Researcher: How does a helical binder grip a site made mostly of loops, where exposed methionines and a proline lie among polar and charged side chains? The target is a DUF3347 domain-containing protein from Bacteroidota.

Its sequence: MKKTMIMLCLALVSWGATAQHDHAAHGAQASSEKMEPMFKDKALGSSYTHYIHLKNALVASDFQQAKSASESLVKALHNVKGSDKVHIEAAKVAQAGSLENQRKAFTALSNEMAALVKSGKLTKGKIYLDYCPMAFNNQGAYWLSETEEIRNPYLGESMLKCGEVKEAYIKGLGTLEKKEPMPMPSGGGHNH

The starting 64-residue minibinder: NRRRRRMLKYQLRFAKNMLKESKKRLKKAKKSKKKGSKAKQKELKKIIKMLKQNIKKLEQKLAQ

Computed backbone of the complex, before any changes:
């Protein structure tokens, strides 16, 4: 019984190109649209991309990938004006010594990244603000995602679907459209 | 205060919805003949137990 590998279109590392089975049926059309969520400030766009890599590593419970992605995010934020708060929180994730501590630090990073994205000019695509009210013993936590699908970065695979979309950041406006009031479950961002 | 009570009610409604969805996932896992189905069922039963405990905690806080 053969396990079919899900093909992934990763253009980041080409020196490992020996696995070039061109199964472009899924990837070819999606790859052009992956570049569609763009900001006026290219440095902000790069930082958002690293944030999403970090979020996805936490969804997968992958400490090493999350460490690498958070280090890349810290570097990318150097080029973004007004990013001091996000930079501080990203550094805490990069310095965390365990998956649990990465997840703890990720909540404040997500809050600051949401504020940074909100102040930016999104020229294409959509960004979603998600919330799980059960995270951290009912303290609640937010994150940003590229789709409406809920994939919780805090609670692991057994609670992967814990969350709901609270806001959508609309392309072309650079502003947020709120569907419902967003609960601010804690002032934890300034208790540090 | 009213804001704290409103948040507790939201958390309770959300937890009850998650319980409902977890029960649906458990029923679906019980029908599955795939390998790993029993491990998924065991995990879902743990989640359901945790959700019931969380709901009781939230109900107690609302009664205060």

Modeller: It combines nonpolar packing with hydrogen bonds. On binder helix 1, F14 lies against target P133, M134 and C162 through E164, while Y10 hydrogen-bonds to target E164 and K166. Helix 2 meets target M134, N138 and S158. All structures and outcomes here are computed predictions, untested by experiment.

Researcher: Trial 1 is K57->Q, on binder helix 2, where the lysine grazes target N137. What happens?

Modeller: Computed binding stays level. The glutamine just brushes target N138, apparently trading one marginal contact for another. The starting design remains the parent sequence, the one new mutations are made on.

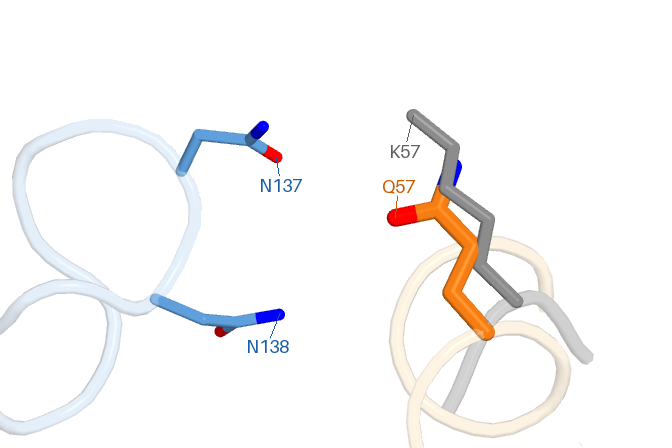
K57->Q beside target N137 and N138, with the old side chain gray, the new orange and target residues blue. In every panel, a dashed line is a polar contact in that particular model; the text counts only contacts that most of the models share.

Researcher: Trial 2 makes E21->Q on helix 1, at a glutamate with no lasting target contact.

Modeller: It ranks about the same and is not kept. Glutamine finds no steady partner either, so this charge seems unimportant.

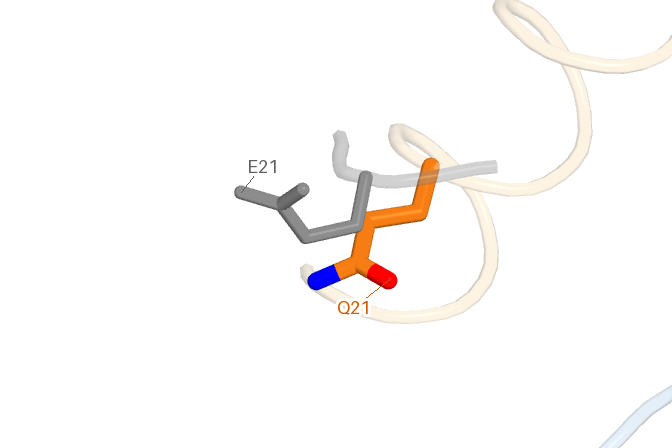
E21->Q, with no target residue near enough to draw.

Researcher: Trial 3 pairs M18->V with I47->M. M18 on helix 1 rests against target K161 and C162, and I47 on helix 2 against target S158.

Modeller: The pair is predicted to impair binding and is dropped. No reliable pose emerges. Valine may be too short or methionine too long, but their effects cannot be separated.

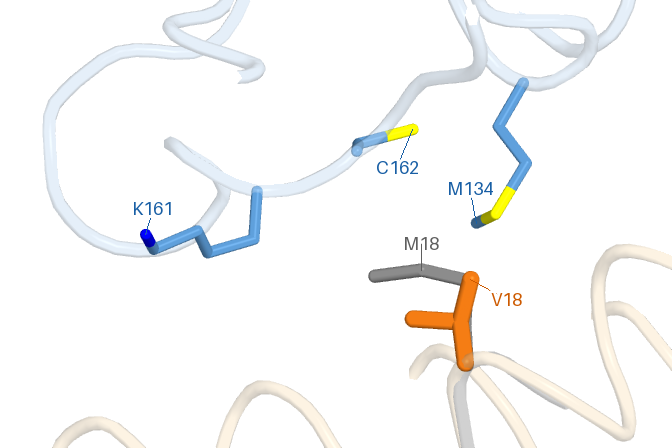
M18->V overlaid on the parent pose, near target M134, K161 and C162.

Researcher: Trial 4 combines M18->Y and I47->Q at those positions with F14->L, over target P133 and M134.

Modeller: It ranks lower, so the parent sequence stands. Its placement is uncertain, and any of the three could be responsible.

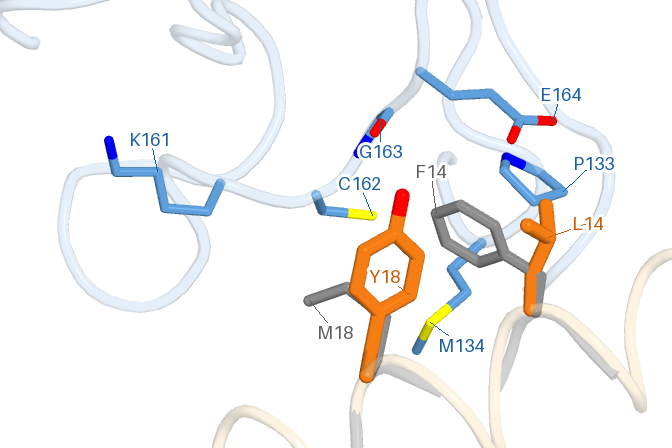
M18->Y and F14->L overlaid on the parent pose, near target P133, M134, K161 and C162.

Researcher: What about trial 5, F14->L with L58->M? L58, on helix 2, only skims target N138.

Modeller: Computed binding goes down, and neither is kept. There is no dependable pose, though leucine plausibly covers less of the target patch than a flat ring does.

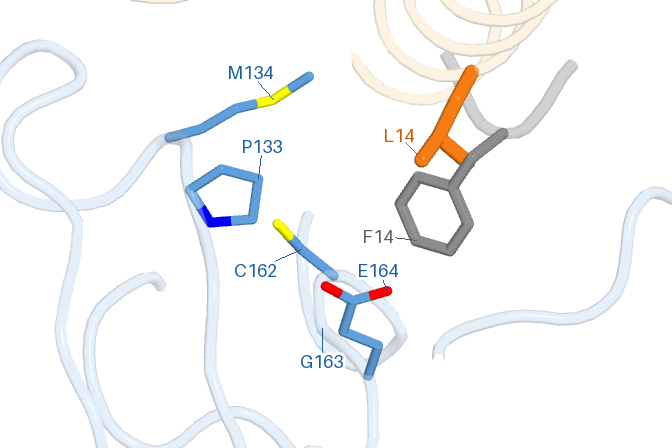
F14->L among target P133, M134, C162, G163 and E164.

Researcher: Trial 6 joins L58->Y to E43->L. On helix 2, E43 touches and hydrogen-bonds to target S158.

Modeller: By the model, this variant is less likely to bind, and it is set aside. Without a trustworthy pose, contacts cannot say why.

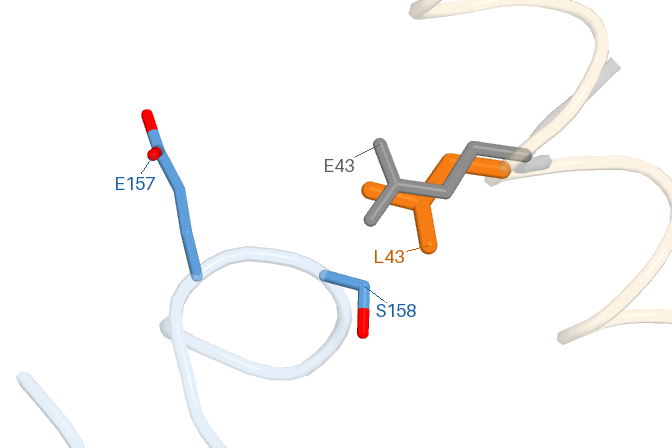
E43->L overlaid on the parent pose, beside target E157 and S158.

Researcher: Trial 7 brings Q11->K and M50->F. Q11 on helix 1 hydrogen-bonds to the backbone of target N138, while M50 on helix 2 has no steady partner.

Modeller: This is predicted to bind better and becomes the parent sequence. K11 lies along target P133 and bonds to the backbones of N138 and Q139. F50 covers target M134 and M159, and binder N54 gains contacts with target M134 and N138. Lysine suits backbone carbonyls and aromatic rings suit methionine, so either mutation could contribute.

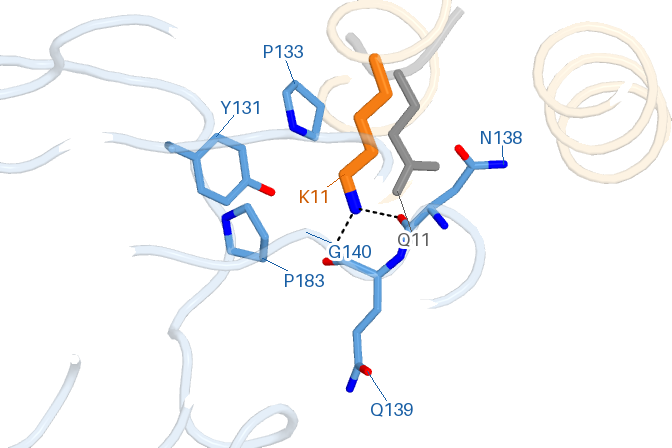
Q11->K near target P133, N138 and Q139.

Researcher: Trial 8 has R3->Y, K11->Q and F14->L. R3 on helix 1 grazes target M182, while K11 and F14 both meet target P133.

Modeller: It ranks far lower and is discarded. The binder cannot be placed reliably. Disturbing both neighbours of target P133 may be costly, though the new tyrosine could matter too.

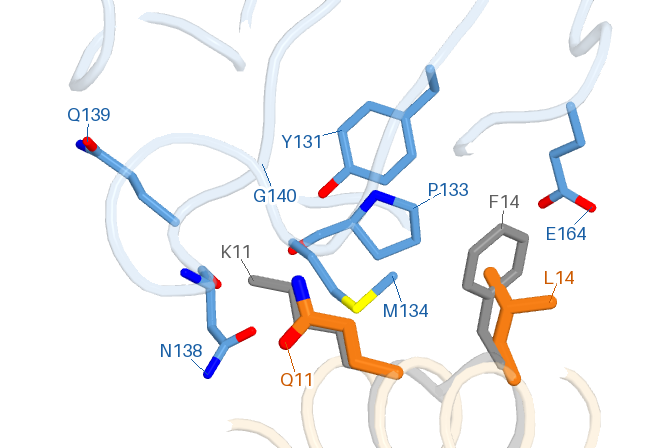
F14->L and K11->Q overlaid on the parent pose, near target P133, M134 and N138.

Researcher: Trial 9 makes the reversions K11->Q and F50->M, plus N54->L. N54 on helix 2 touches target M134 and hydrogen-bonds to N138.

Modeller: Computed binding falls sharply, leaving the parent sequence in place. No clear pose results. The reversions presumably surrender the earlier gain, and leucine's side chain cannot hydrogen-bond as asparagine's does.

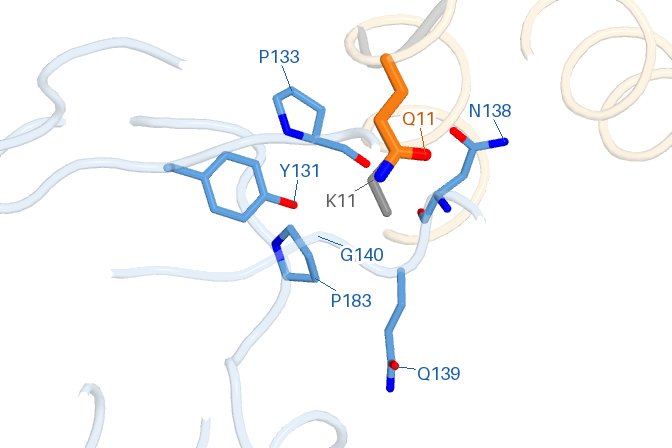
K11->Q overlaid on the parent pose, near target P133, N138 and Q139.

Researcher: Trial 10 is I47->A alone. The isoleucine now sits against target S158 and M159.

Modeller: It is predicted to improve binding greatly and is carried forward. Alanine retains only target S158, but binder R25 now reaches target K161, and binder E43 reaches target E157. Both pairs have like charges, so charge attraction is no explanation. A smaller side chain probably lets the helices settle closer to this loop.

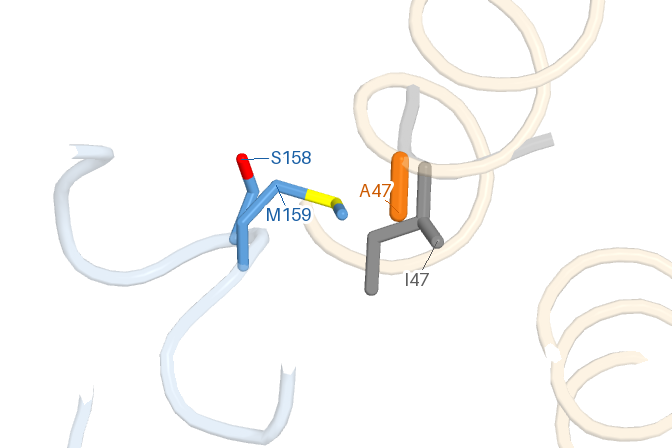
I47->A beside target S158 and M159.

Researcher: Trial 11 tries M18->Q and L58->I. Here M18 contacts target M159 and C162, and L58 leans on target N138.

Modeller: The variant is predicted to bind worse and is not retained. I58 preserves its contact, whereas Q18 only brushes target K161 and C162. That suggests position 18 needs nonpolar packing.

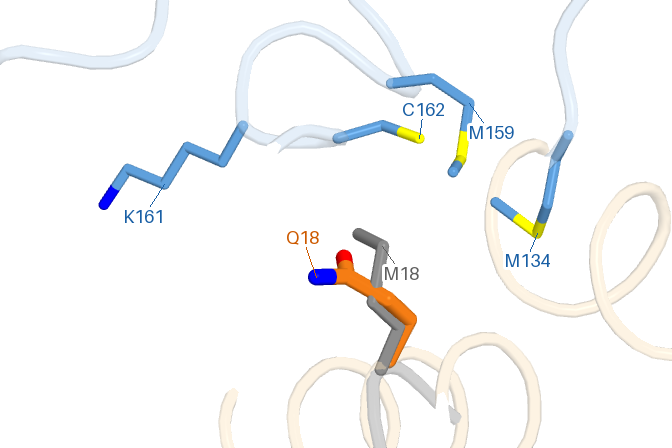
M18->Q near target M134, M159, K161 and C162.

Researcher: Trial 12 combines F14->M, A15->I and L58->F. F14 spans its patch around target P133, A15 beside it skims target M134, and L58 meets target N138.

Modeller: The model makes this much less likely to bind, so it is dropped. It has no convincing pose. Losing the ring or crowding the other positions could each explain that.

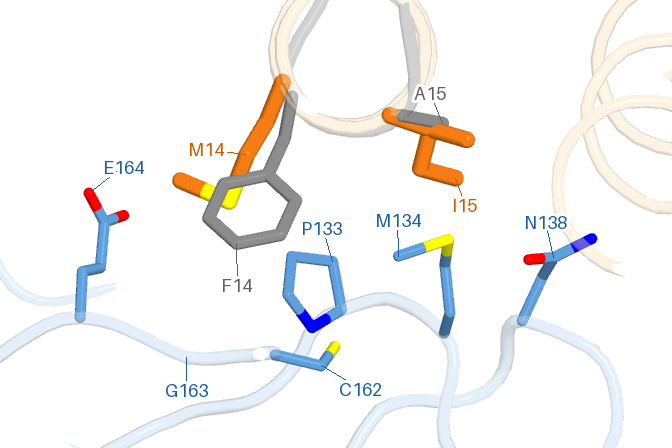
F14->M and A15->I overlaid on the parent pose, near target P133, M134 and C162.

Researcher: Trial 13 is K11->R with E43->T. K11 bonds to the target backbone at N138 and Q139, and E43 lies against target E157 and S158.

Modeller: Predicted binding is much worse, and the parent sequence stays. T43 keeps its packing, but R11 holds only the bond to target N138. Binder Y10 also loses its bond to target K166, and binder N54 its packing against N138. Arginine's broad head may fit poorly despite having lysine's charge.

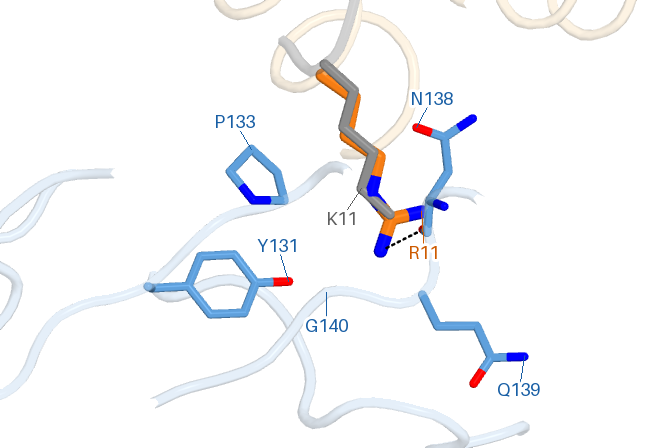
K11->R near target P133, N138 and Q139.

Researcher: Trial 14 makes M18->F, E21->Q and L51->A. M18 touches target M159 and C162, E21 has no steady contact, and L51 on helix 2 touches target M134 and M159.

Modeller: It ranks higher, and all three enter the parent sequence. F18 spreads across target M134, M159, K161 and C162. A51 scarcely reaches M134, and binder F50 loses that contact. The new ring may fill space that alanine frees, but no variant isolates this.

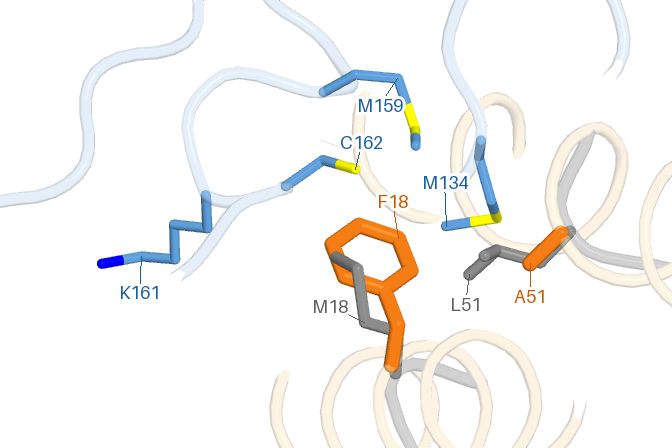
M18->F and L51->A with target M134, M159, K161 and C162.

Researcher: Trial 15 is E43->A. The glutamate lies against target E157 and S158, now bonding to the latter's backbone.

Modeller: Computed binding is essentially unchanged, so E43 stays. Alanine still touches target S158, and binder F50 regains target M134. Perhaps relief of charge repulsion offsets the lost hydrogen bond.

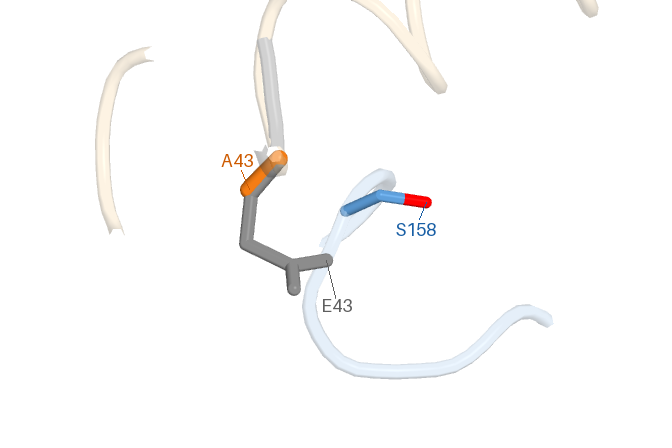
E43->A beside target S158, with the old binder overlaid on the new pose.

Researcher: Trial 16 couples K11->Q, at the contact with target P133, N138 and Q139, to E43->D, beside target E157 and S158.

Modeller: Together they are predicted to impair binding and are not adopted. Q11 bonds to the target backbone at P133 and N138 but misses Q139. D43 stays near the like charge of target E157 while losing the S158 bond. Since alanine is tolerated at 43, losing lysine seems the likelier cause.

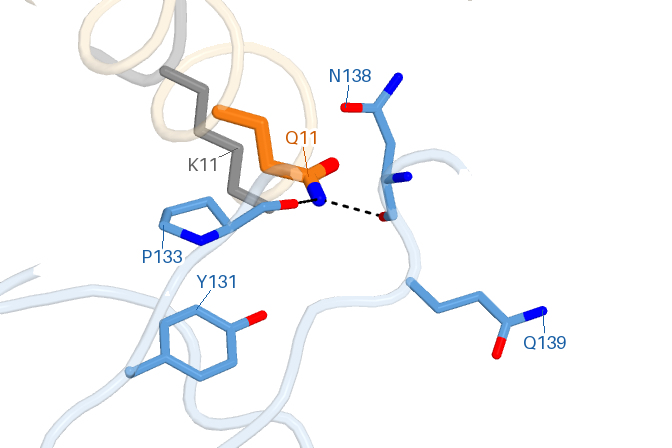
K11->Q near target Y131, P133, N138 and Q139.

Researcher: Which design comes out best overall?

Modeller: The one from trial 14, which ranks far higher than the start and has a confidently predicted interface. It carries Q11->K, M18->F, E21->Q, I47->A, M50->F and L51->A.

Its sequence: NRRRRRMLKYKLRFAKNFLKQSKKRLKKAKKSKKKGSKAKQKELKKAIKFAKQNIKKLEQKLAQ

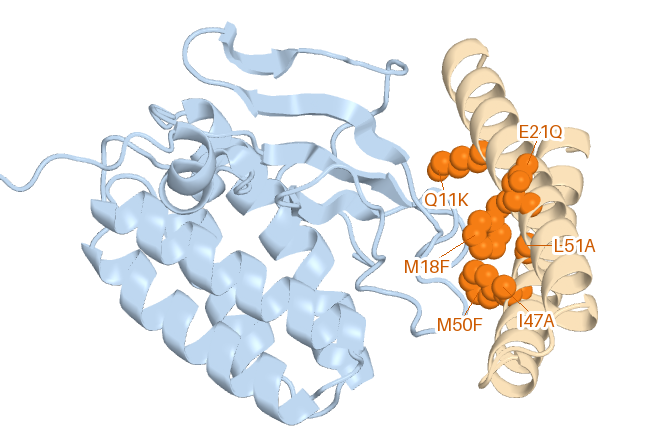
The whole final complex, target pale blue and binder pale orange, with side chains that differ from the start as orange spheres.

Researcher: What does this target want from a binder?

Modeller: The predictions favor phenylalanines at binder positions 14, 18 and 50, covering the target's nonpolar P133, M134, M159 and C162. Around them they favor hydrogen bonds: binder Y10 to target E164 and K166, binder K11 to the target backbone at N138 and Q139, and binder N54 to target N138. Alanine at 47 is the clearest single gain, and alanine at 51 works alongside F18. Positions 21 and 43 can lose their charge with little effect.

They disfavor designs that replace F14 or K11, even with similar side chains, or that put bulk at 47 or a small or polar residue at 18. Most of those warnings rest on combined mutations, so they are less certain than the preference for a small residue at 47.